Reading a designed binder for a dUTPase family protein, edit by edit

The target is a dUTPase family protein from Eubacteriales, possibly one domain of a longer protein: MRELQLKQMKLDNFIYESNNILNVEGLLYDKLVALDVELGEFMNEIKSFKYWKKNKLIDKAKVIEEACDCLHFILSIANDLEINLSHALVVTSEQLKTNDINTVYRYIKATIWKDIYTDDNYESIRKLIPLLVIMLEELGFTYNDLLNEYDRKYEINIKRQVEGY
The binder is a minibinder of 91 residues, and this is the starting design: SEENEEEIDEILFEIAEIKDELDVLYFRLNFIEMIMYFMIQKAKKSNSDGNGDFDEERYNELQAKRSAIEAEIRVVRRALRKKKRELKRLQ

This is the structural model for those sequences.
Amino acid sequence: MRELQLKQMKLDNFIYESNNILNVEGLLYDKLVALDVELGEFMNEIKSFKYWKKNKLIDKAKVIEEACDCLHFILSIANDLEINLSHALVVTSEQLKTNDINTVYRYIKATIWKDIYTDDNYESIRKLIPLLVIMLEELGFTYNDLLNEYDRKYEINIKRQVEGY
Amino acid sequence: SEENEEEIDEILFEIAEIKDELDVLYFRLNFIEMIMYFMIQKAKKSNSDGNGDFDEERYNELQAKRSAIEAEIRVVRRALRKKKRELKRLQ
């Protein structure tokens, strides 16, 4: 996960320079809101809360793409907080397995909006990696599927920034 | 100054070691907290279904481990703050 943090730092620096952003620390809550919005888009694709739908067939390519969008903000926030994700749990153990994606979603939401003064400067952000992976594994994806999607989108996003899109 | 550069490098190395120890402790803390959270949520579902088989002894054991790790984190964070102050005095 640390390798992806370094890639994300490069992308974020392009964004800051392109938008004349001088106060990166002032963006923390904006990034938390953005992560919250992306989590909602992810949940819309997995459809686990849509009890009114008879057909819950999911688009697997779209699901992994939306999960990757969440990962982009998790990495960006961790970088800003100087949290090293090398020690984040990256493989789900049997002790963490659950079949209730909506329960995992509620925990992610609580983690995103935990009070910074009671959370040792957001050290709980480390939970977002295993919680996201738990949701993906319930859907039949692997941790490597998420990494491959990040690298795919990273190459696209770097090319766009270099080329000025 | 130049005579402080070697001492600064040593303190920076010590700070990095302490940060790595903290990362491991937060990993352990977060893992325990996730297990405890899912144990509680599973128990709430079982109670609504009339099956409230909650392993209270395991939960209390995890809570004790959580408290011990939290205490260890406080000690290590105190050491980190001390080293950061030493660094600031040399800069």

Every structure and every verdict here is computed; no binding has been measured.

The site on the target mixes greasy and charged surface. L89, L96, P130 and L131 offer nonpolar contact, Y107 adds an aromatic ring, R126 and K127 are positive, and D100 and E123 are negative. The starting binder meets it almost entirely with helix 1. There, F31, M34, I35 and F38 cover the greasy part, while D23 pairs with R126, E33 with K127 and K45 with D100. From helix 2, R58 hydrogen-bonds to Q95. Each variant below is made from the best design so far and compared with it.

Variant 1. E33D/Y37L/I73V changes two helix 1 residues and one on helix 2. E33 packs on K127 and forms a salt bridge with it, Y37 packs on Y107, and I73 has no steady target contact. Can the shorter acid and the leucine do the same work? Result: this variant is predicted to bind much worse, so the starting design remains the best so far. The binder settles in a different place, where neither D33 nor L37 keeps a steady target contact. The contacts do not show which substitution is responsible.

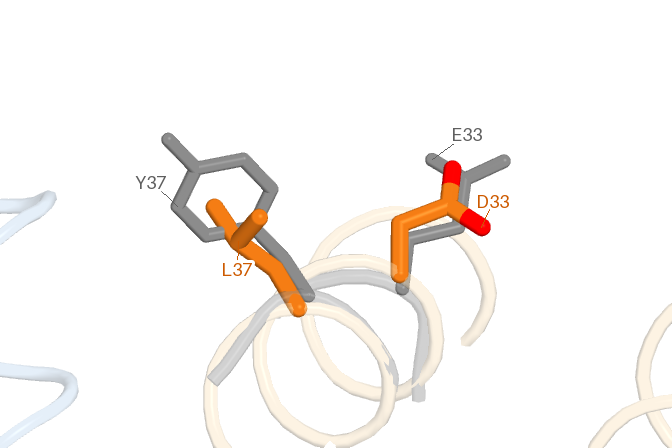
E33D and Y37L, with the old side chains gray and the new ones orange, the old binder laid onto the new pose; target residues would be blue, but none is close enough to be drawn. Each close-up shows one of several predicted models, with close polar atoms joined by dashes; only those that persist from model to model count as bonds in the text.

Variant 2. F27D/N30V/Q41E works along helix 1. F27 packs on H87 and A88, N30 packs on K127, and Q41 packs on T103 and hydrogen-bonds to R106. What happens when an aromatic residue becomes an acid beside this positive patch? Result: predicted binding is improved, and the variant becomes the best design so far. D27 forms a salt bridge with R126, V30 packs on both R126 and K127, and E41 keeps T103 but not the R106 hydrogen bond. Opposite charges at D27 and R126 probably help, though the three substitutions are not separated.

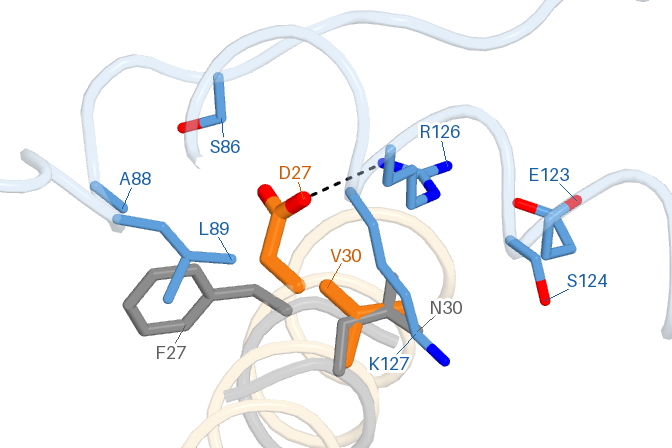
F27D and N30V beside target residues S86, A88, L89, E123, S124, R126 and K127.

Variant 3. Y26H/V30I/F38Y comes next. Y26 hydrogen-bonds to D120 and packs on E123 and R126; V30 packs on R126 and K127; F38 sits among L96, V104, Y107, L131 and I134. Does F38 have room for a hydroxyl? Result: predicted affinity decreases sharply, and the variant is dropped. H26 loses D120 and I30 keeps its contacts, but Y38 retains only L96. The added polar group probably suits this greasy pocket poorly.

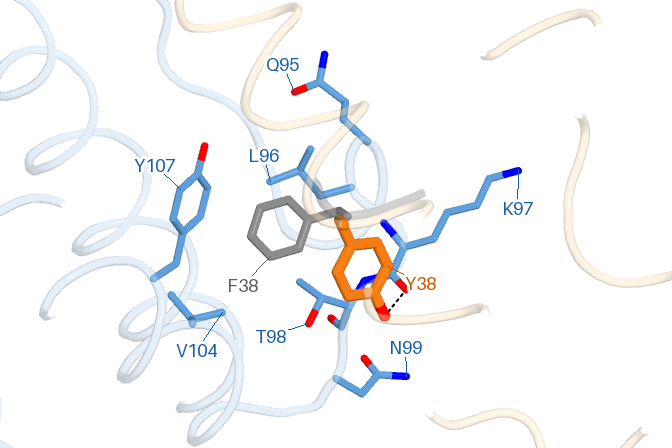
F38Y beside target residues Q95, L96, K97, T98, N99, V104 and Y107.

Variant 4. E33Y/K42W/R58Y brings in three aromatic residues. E33 holds K127 by packing and charge, K42 only grazes E94 and K97, and R58 hydrogen-bonds to Q95. Can rings replace these polar side chains? Result: the variant is predicted to bind much worse and is not carried forward. The model finds no reliable placement for it, so its new contacts cannot be read. One plausible factor is that Y33 has no charge to offer K127.

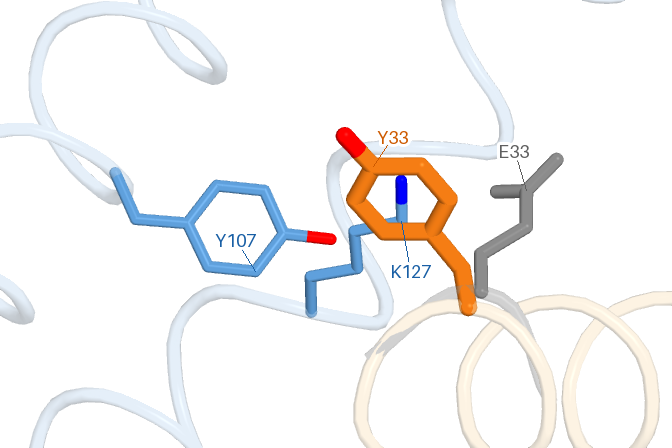
E33Y, with the variant laid onto the earlier design's pose, beside target residues Y107 and K127.

Variant 5. D23E/E33G/K45R lengthens one acid, removes another side chain and swaps one positive residue for another. D23 packs on N84 and pairs with R126, E33 pairs with K127, and K45 packs on and pairs with D100. Which of these roles survive? Result: the variant is predicted to diminish binding, and the best design so far stands. E23 keeps R126 and adds H87, and R45 keeps D100, but G33 is left with only a slight touch on Y107. The salt bridges from K19 to E82 and from D27 to R126 also disappear. Glycine has no side chain to pair with K127, which probably contributes.

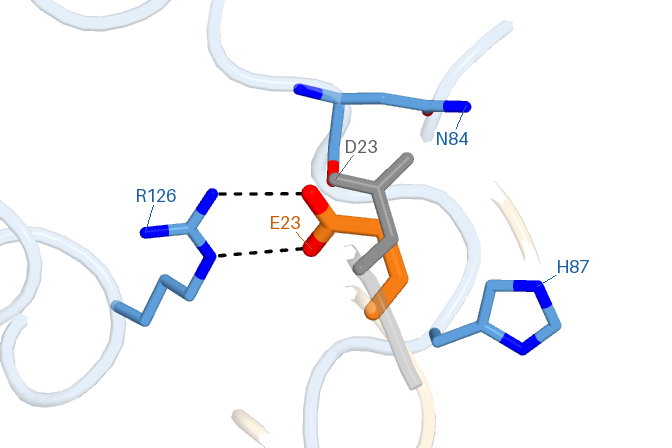
D23E beside target residues N84, H87 and R126.

Variant 6. F31M/M34D alters two neighbors in the greasy stretch. F31 packs on L89 and L96; M34 packs on L96, Y107, K127, P130 and L131. Could an acid at 34 make use of nearby K127? Result: the pair is predicted to destabilize the complex strongly, and it is set aside. The binder moves to a different place, and neither new residue has a steady target contact. Aspartate's charge is probably a poor match for the nonpolar surface around M34.

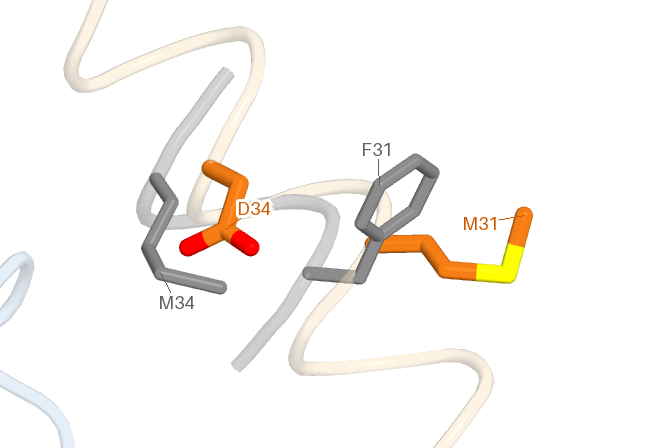
F31M and M34D, with the old binder laid onto the new pose; no target residue is close enough to be drawn.

Variant 7. E33D/M34L/F38M is a gentler set. E33 pairs with K127, M34 covers L96, Y107, K127, P130 and L131, and F38 covers L96, V104, Y107, L131 and I134. Is similar chemistry enough? Result: predicted binding is reduced, and the best design so far is kept. D33 holds K127, but L34 loses L96 and Y107, while M38 gives up V104, Y107 and L131 and gains T98. Y37 gains a hydrogen bond to the backbone of T103. Methionine's lack of an aromatic ring may explain part of the loss at 38.

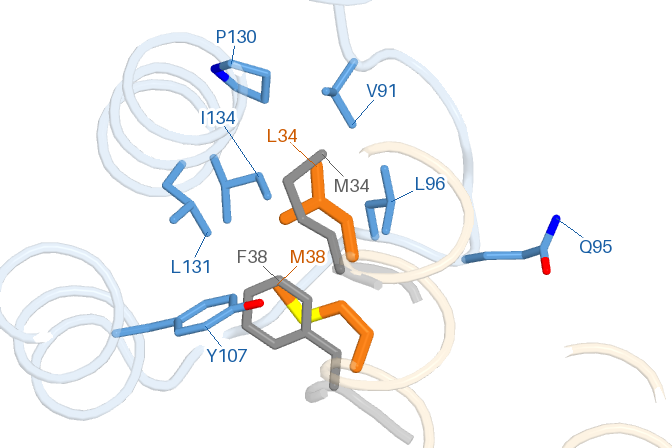
M34L and F38M beside target residues V91, Q95, L96, Y107, P130, L131 and I134.

Variant 8. F31E/F38L changes both phenylalanines. F31 packs on L89 and L96, and F38 on L96, V104, Y107, L131 and I134. How much does the site depend on these rings? Result: predicted affinity falls far below that of the best design so far, which is unchanged. No trustworthy placement emerges, so new contacts cannot be described. A charged E31 facing leucines is a likely problem.

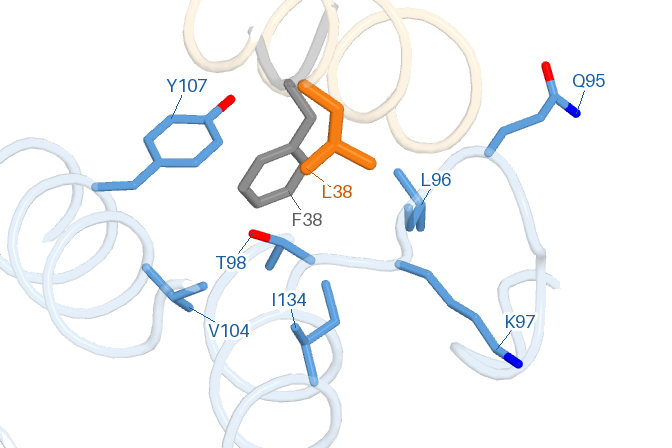
F38L, with the variant laid onto the earlier design's pose, beside target residues Q95, L96, K97, T98, V104, Y107 and I134.

Variant 9. Y26M/V30T/Y37E spans much of helix 1. Y26 touches D120, E123 and R126, V30 packs on R126 and K127, and Y37 packs on Y107. Would an acid be welcome at 37? Result: this combination is predicted to bind much worse and goes no further. Its placement is not predicted reliably, so the contacts explain neither the loss nor the part played by E37.

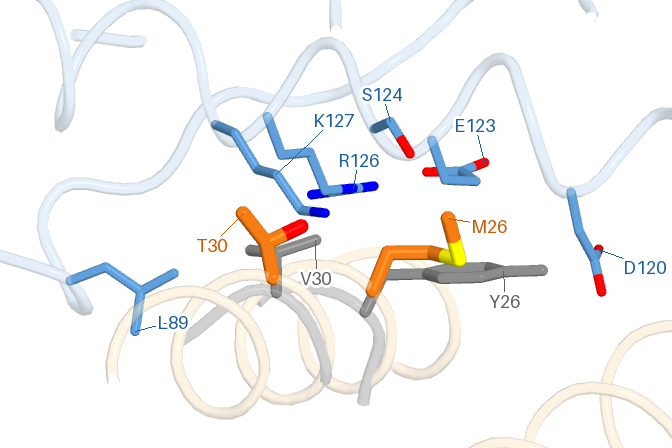
Y26M and V30T, with the variant laid onto the earlier design's pose, beside target residues L89, D120, E123, S124, R126 and K127.

Variant 10. V30W/K42Y/R58L adds bulk. V30 packs on R126 and K127, K42 only grazes E94 and K97, and R58 hydrogen-bonds to Q95. Does a larger side chain at 30 gain useful surface? Result: despite new contacts, predicted binding is greatly reduced, and the variant is discarded. W30 reaches L89, R126, K127 and P130, and Y42 packs on K97, but L58 has no steady contact. Y26 loses D120, M34 loses K127 and I35 loses Q95. Tryptophan's size may disturb its neighbors.

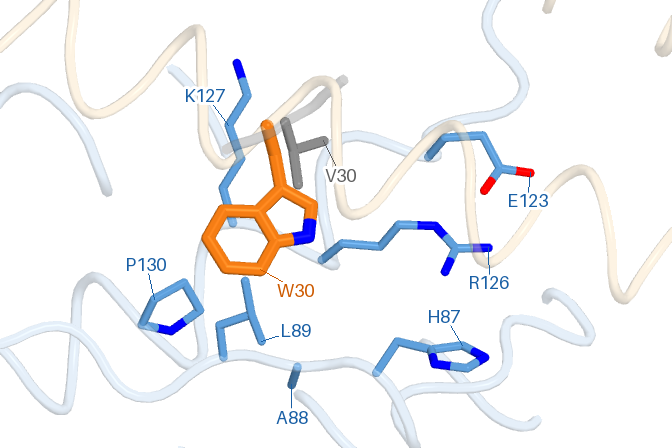
V30W beside target residues H87, A88, L89, E123, R126, K127 and P130.

Variant 11. V30I/F31M keeps both positions nonpolar. V30 packs on R126 and K127, and F31 on L89 and L96. Are these residues interchangeable with their relatives? Result: predicted binding is essentially unchanged, so the best design so far stays in place. I30 and M31 keep the same partners, while D23 no longer packs on N84. Similar size and greasiness probably account for the small effect.

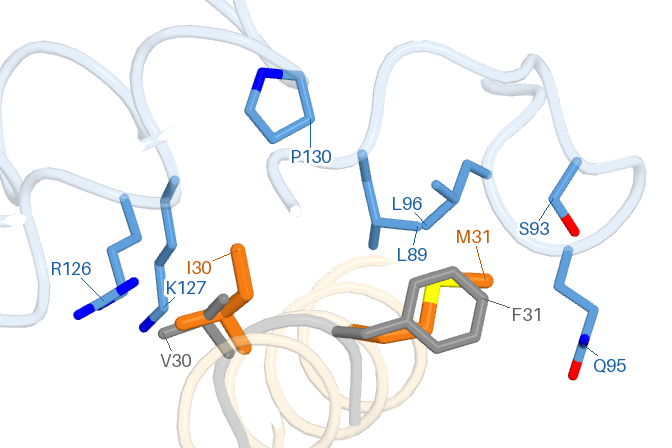
V30I and F31M beside target residues L89, S93, Q95, L96, R126, K127 and P130.

Variant 12. I35F/Y37D puts a ring at one position and removes one at another. I35 packs on Q95, and Y37 packs on Y107. Does the trade pay? Result: the pair is predicted to stabilize the complex, and it becomes the best design so far. F35 packs on L96, and D37 both packs on and hydrogen-bonds to Y107. D23 gains a hydrogen bond to N84 and K45 one to T103, while Y26 loses its bond to D120. Greasy contact at 35 and a polar partner for Y107 may both help; their shares are unknown.

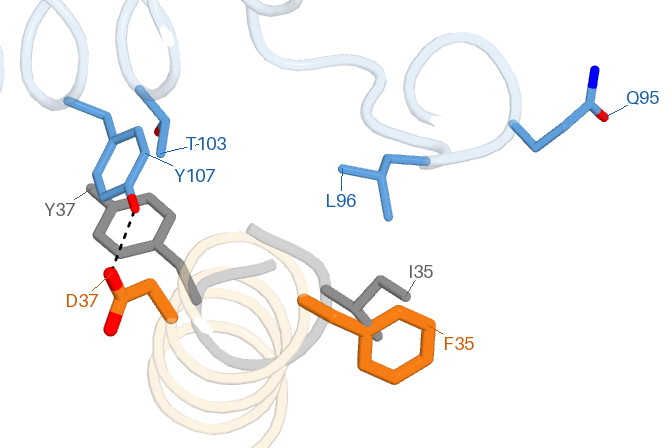
I35F and Y37D beside target residues Q95, L96, T103 and Y107.

Variant 13. Y26N/D27N/R77Q tests polar, uncharged residues. Y26 packs on E123 and R126. D27 now hydrogen-bonds to S86, packs on L89 and pairs with R126, while R77 on helix 2 only grazes N121. Is a hydrogen bond as good as a charge? Result: the variant is predicted to bind much worse and is rejected. The binder shifts; N26 keeps only E123, N27 hydrogen-bonds to R126 and packs on it and H87, and Q77 has no steady contact. F31 loses S93 and L96. Asparagine's missing charge at 27 is a likely factor.

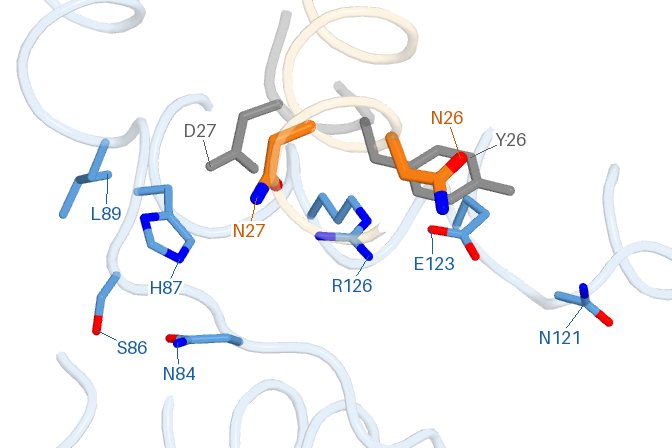
Y26N and D27N beside target residues N84, S86, H87, L89, N121, E123 and R126.

Variant 14. K42R/R58E changes two residues that have no steady target contact in the best design so far. Can the edge of the interface be put to work? Result: predicted affinity decreases, and neither substitution is kept. R42 hydrogen-bonds to the backbone of L96 and packs on K97, while E58 still touches nothing steadily. D27 loses S86, and F31 loses T92 and S93. Bringing R42 close to K97, which has the same charge, may offset the new bond.

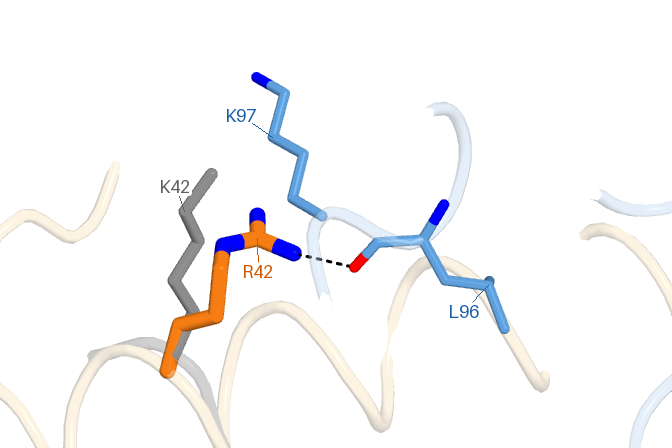
K42R beside target residues L96 and K97.

Variant 15. D27L/K45R combines a greasy replacement with a conservative one. D27 contacts S86, L89 and R126; K45 pairs with D100 and hydrogen-bonds to T103. Could leucine exploit nearby L89? Result: the variant is predicted to weaken binding greatly, leaving the best design so far as it was. The binder shifts, L27 packs only on K127, and Y26 loses both E123 and R126. R45 keeps its salt bridge and hydrogen bond. Leucine cannot replace the charge that pairs with R126, a probable cause.

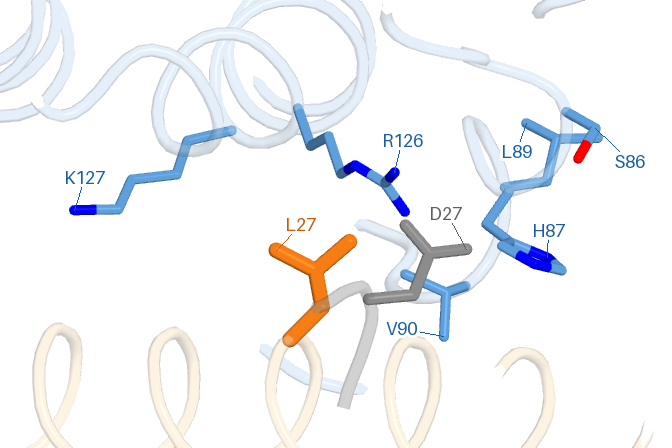
D27L beside target residues S86, H87, L89, V90, R126 and K127.

Variant 16. D27F/E33K/F38L touches three established contacts. D27 meets S86, L89 and R126, E33 pairs with K114 and K127, and F38 packs on L96, Y107 and L131. Can broader packing at 27 compensate for lost charge? Result: predicted binding is much reduced, and the variant is left behind. F27 packs on I83, N84, L85, H87, A88 and R126, K33 pairs with E123 instead, and L38 touches N99 and Y107. More contacts at 27 evidently do not suffice here, perhaps because the salt bridge with R126 is gone.

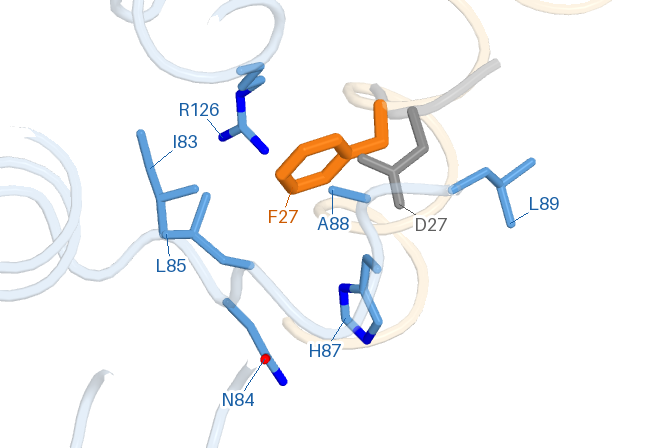
D27F beside target residues I83, N84, L85, H87, A88, L89 and R126.

Variant 17. D27L/F38V pairs two nonpolar replacements. D27 contacts S86, L89 and R126, while F38 packs on L96, Y107 and L131. Does the site tolerate a smaller residue at 38 alongside leucine at 27? Result: the variant is predicted to destabilize the complex severely and is not adopted. No dependable placement is found. Valine's smaller, ringless side chain probably fills the space at 38 less well.

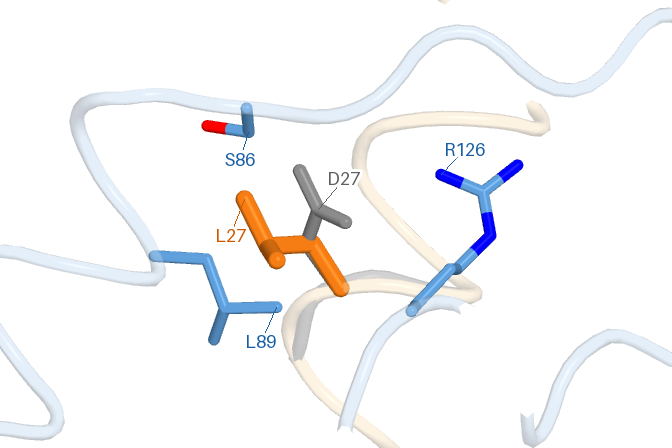
D27L, with the variant laid onto the earlier design's pose, beside target residues S86, L89 and R126.

The overall best is therefore the design reached with I35F/Y37D, which also carries F27D/N30V/Q41E. It is predicted to bind better than the starting design, with a confidently modelled interface: SEENEEEIDEILFEIAEIKDELDVLYDRLVFIEMFMDFMIEKAKKSNSDGNGDFDEERYNELQAKRSAIEAEIRVVRRALRKKKRELKRLQ

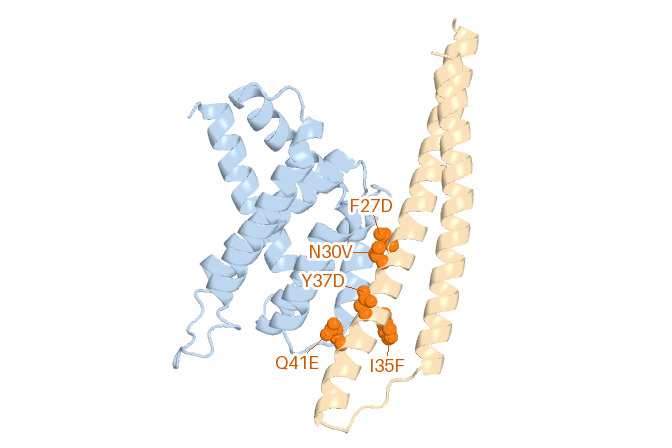
The whole final complex, with the target pale blue, the binder pale orange and the side chains that differ from the start shown as orange spheres.

What this target wants from a binder, as far as the predictions show, is one helix with a greasy face flanked by well-placed charges. At 38 they favor phenylalanine: tyrosine, methionine, leucine and valine all appear only in losing variants, though never alone. At 34 they favor methionine over leucine or aspartate, again in combinations. Position 31 wants a nonpolar side chain, and methionine seems tolerated there. Position 30 accepts valine or isoleucine, while tryptophan and threonine appear only in variants that fare much worse.

Acids suit the positive patch. D23 and D27 face R126, and E33 faces K114 and K127. Replacing D27 with asparagine, leucine or phenylalanine always accompanies a large predicted loss, and no replacement of E33 is part of a gain. Y26 is also best kept, since histidine, methionine and asparagine fare badly in company. K45 answers D100; arginine preserves that pairing but has appeared only in losing combinations. F35 and D37 are favored as a pair, and glutamate at 37 has no such support. The predictions advise against putting charge into the greasy center, removing the acids near R126 and K127, or counting extra contacts as a gain in themselves.